Designing a nanobody against a GPW/gp25 family protein

The target was a GPW/gp25 family protein from Hyphomicrobiales: MQIAFPYTFDANRSTALAIGPAHVRQMLEQLLFTMPGERVNRPDFGCGIQRMVFAPQSTEVMATLQALVESEIHRWMGDVISLRKLEVFSEDATLRVLLEYQLPRDNTVRAERFERTV

The starting nanobody, numbered sequentially along its chain, was: QVQLVESGGGLVQPGGSLRLSCVDSRSSFRVLISNWYRQAPGKERELVAALVSDGYTKYADSVKGRFTISRDNAKNTVYLQMRDLKPEDTAVYYCNLVYEDNFEFGPWGQGTQVTVSS

Backbone model:
């Protein structure tokens, strides 16, 4: 990782130190699609959300899934973003995830789309 | 075989309290998410509260501050403590669990009726 500008090794860091939108998207992708146990040094990291591709598409299932993703974001990314909205769809073995979130540092609201074919 | 037994419902006056229980007979499975849902007459079943195994909780807006979900792992029991009950809380309450091993939503039980009426 390059040293972030304007602060190198940044002694005055905030919770979102030198993290740009592309990096946040990458963190979210890893959080959503990493299976628990996949990371040796953080075996409890990851939603493994692709497991939902074969789940019933009901309001109950989606509400429960949102609670899981909120929990993981709060645990691993709570100082980076605030989740605003989550929608998860499954069609033809493809899982689509729509996320809307806010960056607390500058109040920017972003929407991201993720796709995984299983 | 999945067997969830809800209990603790009843008739209560507005402002009253009830504690619902949900016993899971399968003690060898690790629970990832514990949920309480409710279904009022003529309405869709809605998520009331969710408890993720890491301690994160999520509540429906209509019950925040009045309901508390908890789990006693030693007893394989999920609780919903309901306080300041209102007529709109009248519904059949169901628990449902998501297990780490198979990440599947089990069949629904018969539920427990909660009626809030003066």
């Amino acid at each position: 990782m390059q040293i972030a500008f304007p602060y190198t090794f940044d002694a005055n860091r905030s919770t979102a130190l030198a993290i740009g939108p592309a990096h946040v998207r990458q963190m979210l992708e890893q959080l959503l699609f990493t299976m628990p146990g996949e990371r040796v040094n953080r075996p409890d990291f990851g939603c493994g959300i692709q497991r939902m591709v074969f789940a019933p598409q009901s309001t109950e299932v989606m509400a429960t899934l949102q609670a899981l993703v909120e929990s993981e974001i709060h645990r691993w990314m709570g100082d980076v973003i605030s989740l605003r909205k989550l929608e998860v769809f499954s069609e033809d073995a493809t899982l689509r995830v729509l996320l809307e979130y806010q960056l607390p540092r500058d109040n920017t609201v972003r929407a991201e789309r993720f796709e995984r074919t299983v | 075989q999945v067997q969830l037994v809800e209990s603790g419902g009843g008739l209560v006056q507005p402002g009253g309290s009830l504690r619902l229980s949900c016993v899971d007979s399968r003690s060898s499975f690790r629970v990832l998410i514990s949920n309480w849902y409710r279904q009022a007459p003529g309405k869709e079943r809605e998520l009331v509260a969710a408890l993720v195994s890491d301690g994160y909780t999520k509540y429906a807006d209509s019950v925040k501050g009045r309901f508390t979900i908890s789990r006693d792992n030693a007893k394989n029991t999920v609780y919903l403590q309901m306080r300041d009950l209102k007529p709109e809380d009248t519904a059949v309450y169901y628990c449902n669990l998501v297990y780490e091993d198979n990440f599947e939503f089990g069949p629904w039980g018969q539920g427990t009726q909660v009626t809030v009426s003066s």

All structures were computer models, and every effect on binding was predicted from them rather than measured.

1. V52L+F105V underperformed the starting design, the current lead, by a wide margin in silico. Binder V52 in CDR2 had rested against target L68 and S71, and F105 in CDR3 against target M52, V61 and T64. The candidate could not be placed reliably, and neither edit could be blamed alone.

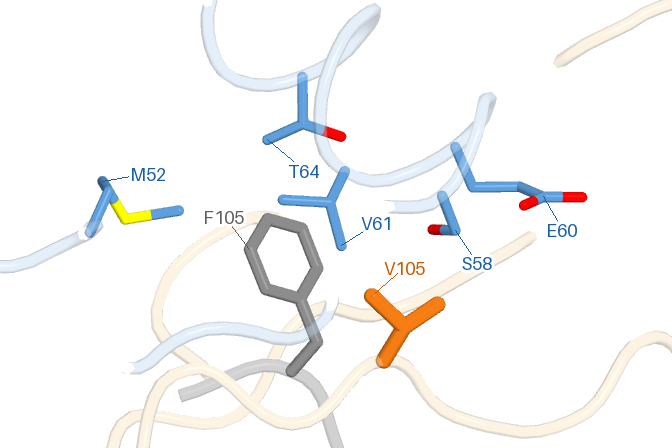
F105V is shown with the old side chain in gray, the new one in orange, and target M52, V61 and T64 in blue. Only one of the repeated predictions is pictured each time, with dashes for its possible hydrogen bonds; the description keeps to bonds found in a majority of the models.

2. Y56F+F103V was predicted to diminish binding sharply. In CDR2, Y56 had hydrogen-bonded to target E70, while the CDR3 ring of F103 had met target R51, M52 and L68. The edits removed a hydroxyl from one and the ring from the other, and no dependable binding geometry emerged.

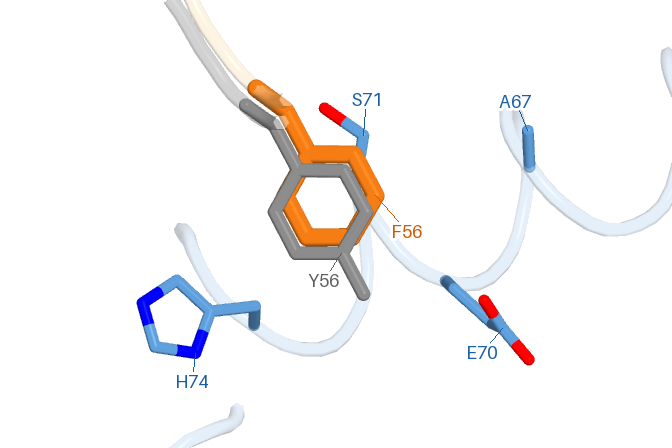
Y56F is shown with target A67, E70, S71 and H74.

3. N35D+D54G+K58R was computed to be neutral. In CDR1, D35 kept the hydrogen bond to target T64, and in CDR2, R58 kept the salt bridge to target E70. G54 gave up a hydrogen bond to target S71 but also removed a negative charge near target E72, effects that may have cancelled.

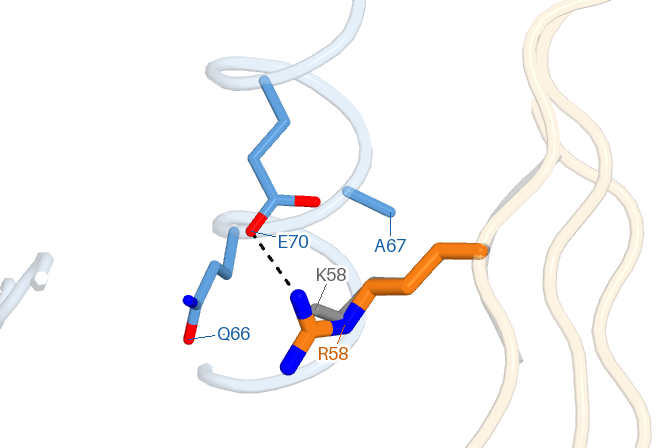
K58R appears beside target Q66, A67 and E70.

4. N35R+V52I+F103Y was predicted to destabilize the complex severely. All three side chains grew, at sites that had touched target residues including T64, L68 and M52. Crowding was plausible, but without a trustworthy model of the complex the cause stayed unclear.

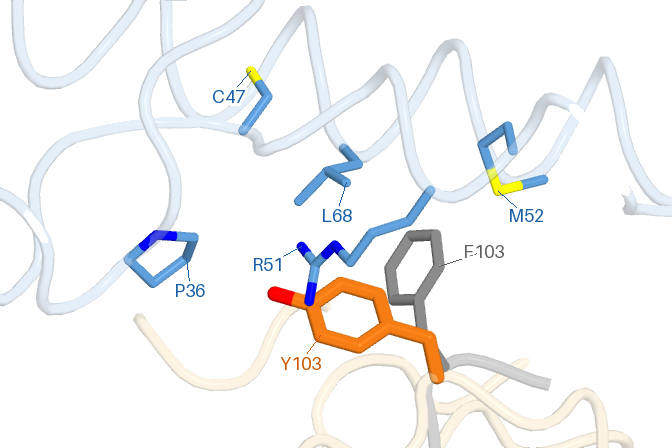
F103Y is overlaid on the earlier design's pose, near target C47, R51, M52 and L68.

5. V52P+F105I was computed to be highly unfavorable. Proline restricts the backbone, here where CDR2 had met target L68 and S71, and isoleucine lacks the flat ring that had covered target V61 and T64. Either could have mattered, and the new contacts could not be established.

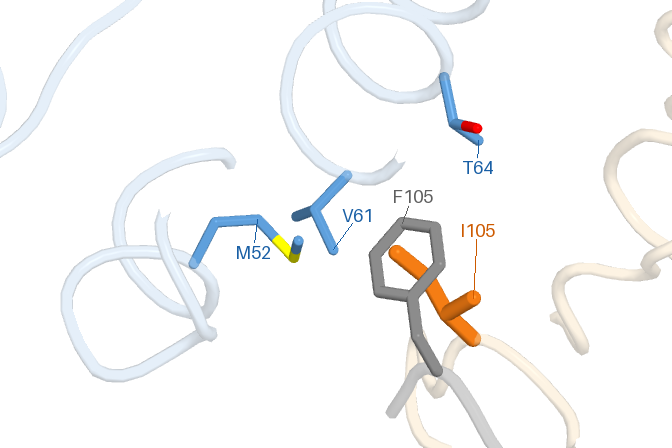
F105I is drawn with target M52, V61 and T64.

6. D54N performed about as well as the current lead in silico. The amide removed the like-charge pairing with target E72, but lost the hydrogen bond to target S71 and only grazed that helix. Binder N35 also lost contact with target T64, and binder F105 with target M52. Neutralizing the charge was evidently not enough.

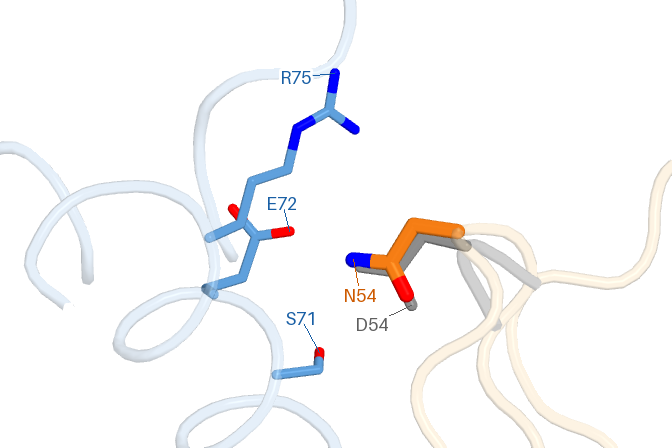
D54N appears with target S71, E72 and R75.

7. N35R alone was predicted to diminish binding greatly. The small asparagine had sat against target T64 and hydrogen-bonded to it, whereas the arginine candidate found no convincing placement. Since aspartate had been tolerated in candidate 3, this site probably could not accommodate a long, positive side chain.

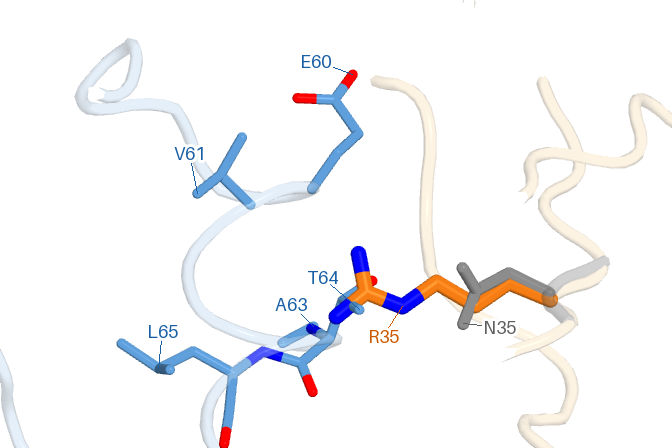
N35R is overlaid on the earlier design's pose, near target E60, V61 and T64.

8. D54W outperformed the current lead in silico and replaced it. Aspartate had offered a hydrogen bond to target S71 while sitting close to the acidic target E72. Tryptophan instead lay against target S71, E72 and R75. Because neutral asparagine had not helped, the gain probably came from the broad ring covering the helix.

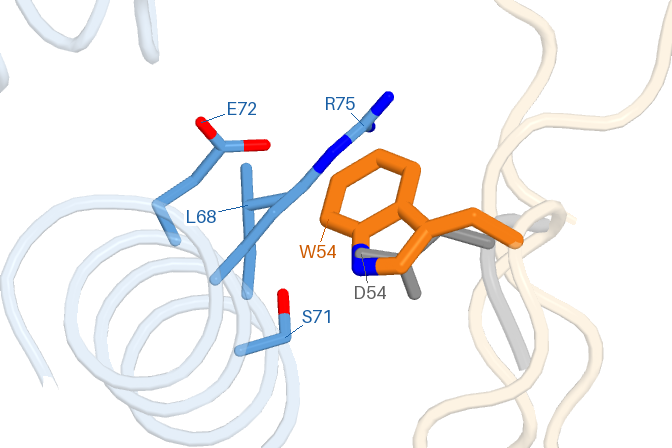
D54W is shown with target L68, S71, E72 and R75.

9. F105H was computed to be strongly unfavorable. Phenylalanine had packed against target V61 and T64, and with histidine the complex could not be modelled reliably. This single edit suggested that a smaller, more polar ring was a poor substitute on that largely nonpolar patch.

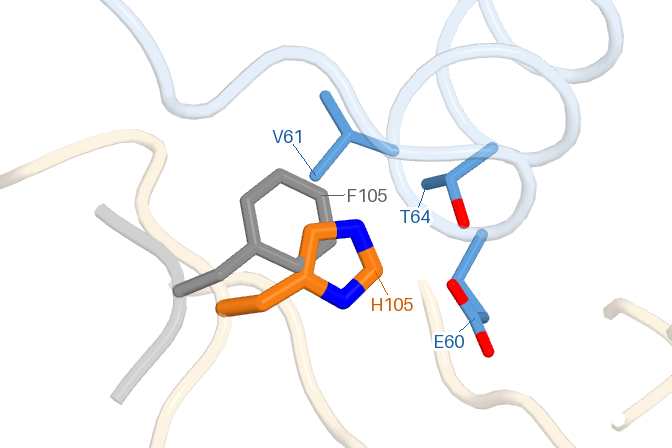
F105H is drawn beside target E60, V61 and T64.

10. I33S+F103Y was predicted to stabilize the complex, and both edits were carried forward. Y103 kept the ring's contacts, reached target L65, and added hydrogen bonds to target R51 and the backbone of target C47. In CDR1, S33 largely withdrew from target T64 and L68, while binder V52 and V98 gained contact with L68. Binder Y37 lost its hydrogen bond to the target E60 backbone. The new hydroxyl and the repacking could each have contributed.

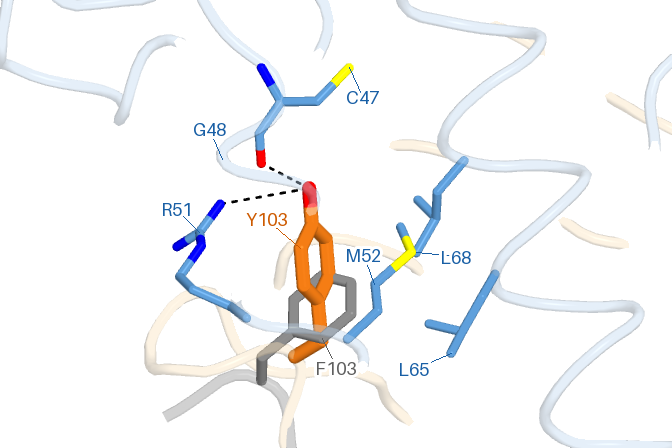
F103Y is shown among target C47, R51, M52, L65 and L68.

11. F29E+S53D+E100K was predicted to boost binding and became the current lead. Binder positions 29 and 53 had no lasting contact with the target before or after, and position 100 only brushed target R51 in either form. Binder W54 gained a hydrogen bond to target S71, but the edited residues' own contacts did not explain the gain.

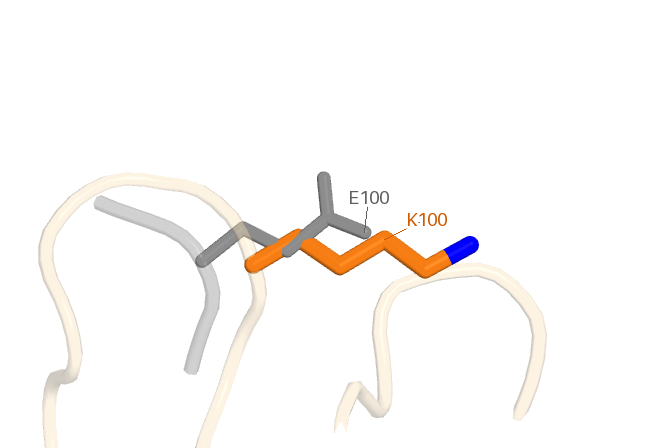
E100K is shown with no target residue close enough to draw.

12. V98T+D101E+G106S, all in CDR3, left predicted binding about the same. T98 touched target L68 as valine had, E101 made a backbone hydrogen bond with target R51, and position 106 stayed out of steady contact. Binder K58 lost its packing against target E70. The edits were not kept.

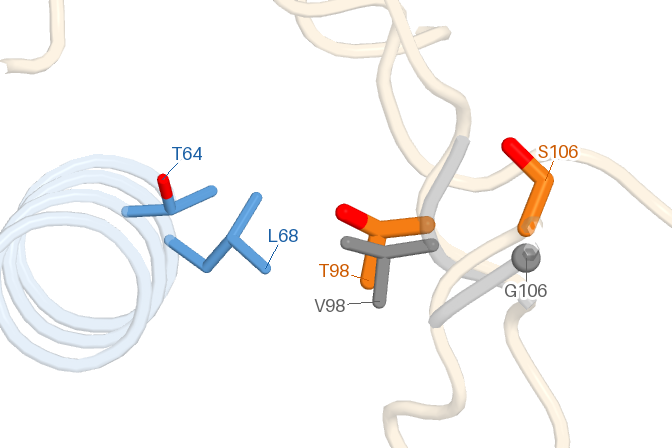
V98T and G106S appear with target T64 and L68.

13. S33I+W54D+D101E underperformed badly in silico. D54 kept a hydrogen bond to target S71 but gave up the ring's packing against target S71, H74 and R75, and returned a negative charge to the vicinity of target E72. I33 regained target T64 and L68 as binder V52 and V98 lost L68, and E101 made no lasting contact. The two reversions probably outweighed the hydrogen bonds recovered elsewhere.

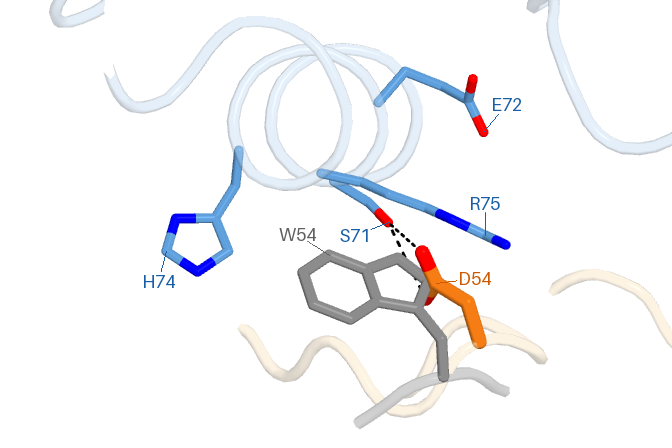
W54D is drawn with target S71, E72, H74 and R75.

14. V31T+V98T+D101E was computed to be neither favorable nor unfavorable. Binder positions 31 and 101 had no persistent target contact in either design, and T98 preserved the contact with target L68, so the interface changed little.

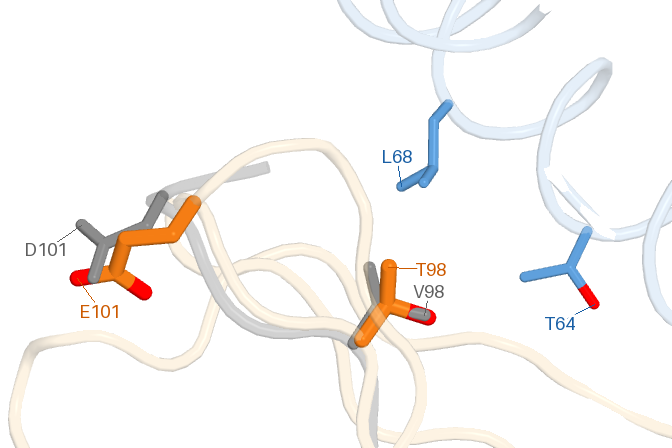
V98T and D101E are shown with target T64 and L68.

15. S33I+V52Y+V98S was predicted to destabilize the complex greatly. All three binder positions had bordered target L68, and the candidate had no credible bound arrangement. Enlarging two side chains while shrinking the third may have spoiled the fit around that leucine.

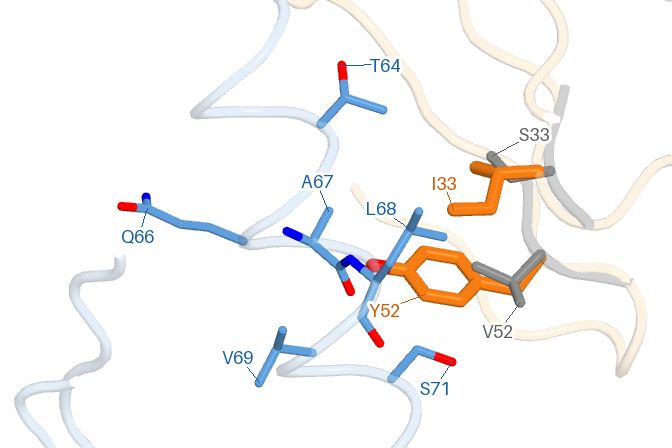
V52Y and S33I are overlaid on the earlier design's pose, near target T64, A67, L68 and S71.

16. V98T alone matched the current lead in silico and was not adopted. Threonine has nearly the shape of valine and still met target L68, although binder K58 again lost its packing against target E70. The site appeared to accept a hydroxyl when the branched shape remained.

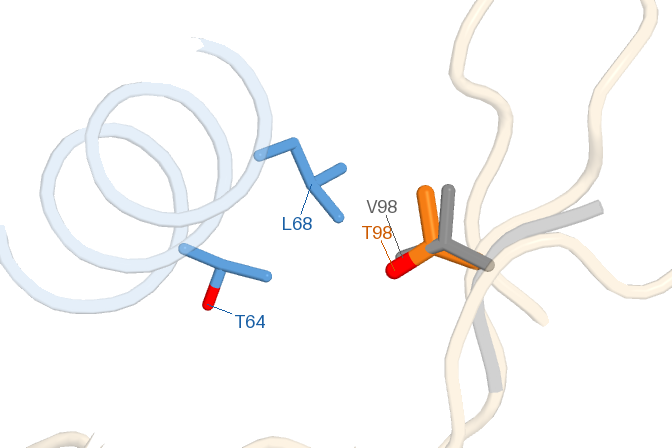
V98T appears beside target T64 and L68.

17. K58L+D101K was predicted to diminish binding. L58 still lay against target A67 and E70 but could not form lysine's salt bridge, while position 101 remained out of steady contact. Binder Y56 gained a hydrogen bond to target E70. The lost charge pair was the likelier cause, though the charge reversal at 101 was not tested separately.

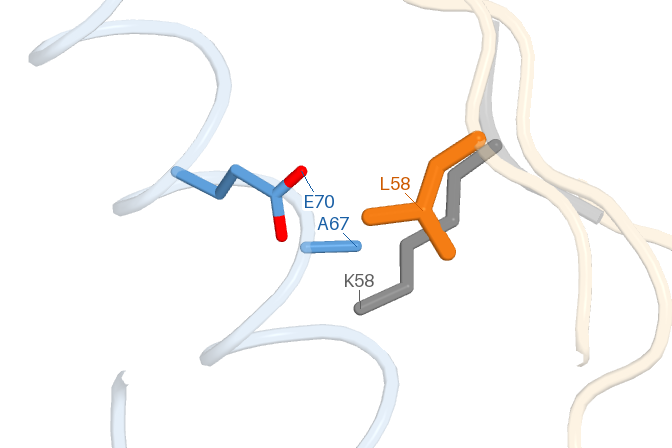
K58L is shown with target A67 and E70.

18. K58I+Y103I+F105M was computed to be very unfavorable. I58 lost the salt bridge to target E70. I103 gave up the hydrogen bond to target C47 and touched only target M52 and A55, while M105 shifted from target T64 and L65 toward E60. Binder V52 and V98 also left target L68, so the damage appeared widely spread.

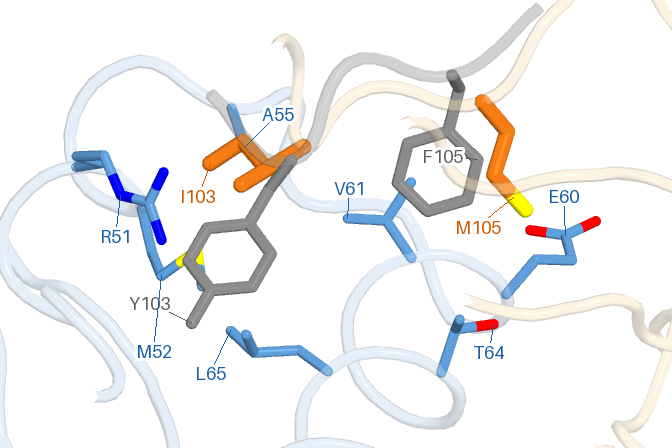
Y103I and F105M are drawn with target R51, M52, A55, E60, V61, T64 and L65.

19. W54S+K58I+F105Y greatly underperformed the current lead in silico. S54 retained the hydrogen bond to target S71 without tryptophan's packing, and I58 formed no salt bridge. Y105 moved off target T64 and L65 toward P56, S58 and E60, while binder Y103 lost target M52 and L68. Any of these losses could have contributed.

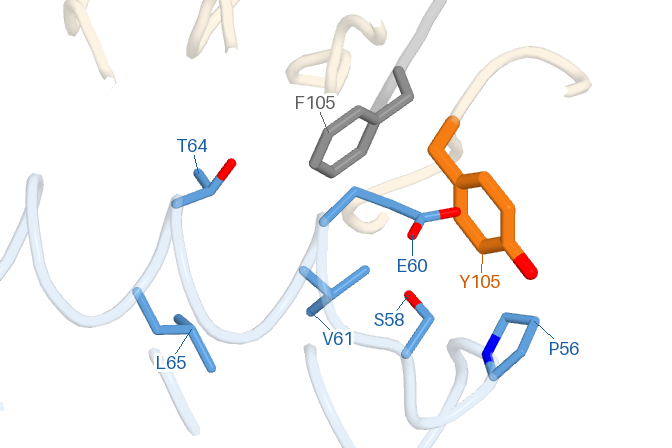
F105Y appears among target P56, S58, E60, V61, T64 and L65.

The best design was candidate 11, carrying F29E+I33S+S53D+D54W+E100K+F103Y. It far outperformed the starting nanobody in silico, and its interface was predicted with confidence.

Its sequence was: QVQLVESGGGLVQPGGSLRLSCVDSRSSERVLSSNWYRQAPGKERELVAALVDWGYTKYADSVKGRFTISRDNAKNTVYLQMRDLKPEDTAVYYCNLVYKDNYEFGPWGQGTQVTVSS

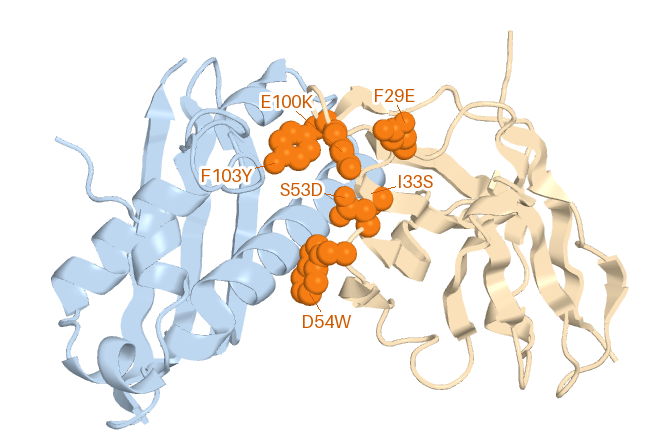
The final complex is shown with the target in pale blue, the binder in pale orange, and the side chains that differ from the start as orange spheres.

Against this target, the predictions favored aromatic side chains at binder positions 54, 103 and 105. Tryptophan at 54 covered target S71, H74 and R75, and was the only gain traced to a single edit. Tyrosine at 103, introduced together with a small serine at 33, packed against target R51, M52, L65 and L68 and hydrogen-bonded to the target C47 backbone. Phenylalanine at 105 suited target V61, T64 and L65.

Around these rings, the models favored a positive residue at binder position 58 to pair with target E70, and compact branched residues beside target L68: valine at 52, and valine or threonine at 98. Binder Y56 lay along target E70, S71 and H74, and L32 also touched target L68. The unedited framework residues Y37, E44, R45, L47 and W108 met the target helix between T59 and T64.

The predictions argued against arginine at binder position 35, histidine at 105, and giving up the large ring at 54. Every candidate that replaced V52, removed the ring at 103 or removed the charge at 58 also fared worse, although those edits always came with others.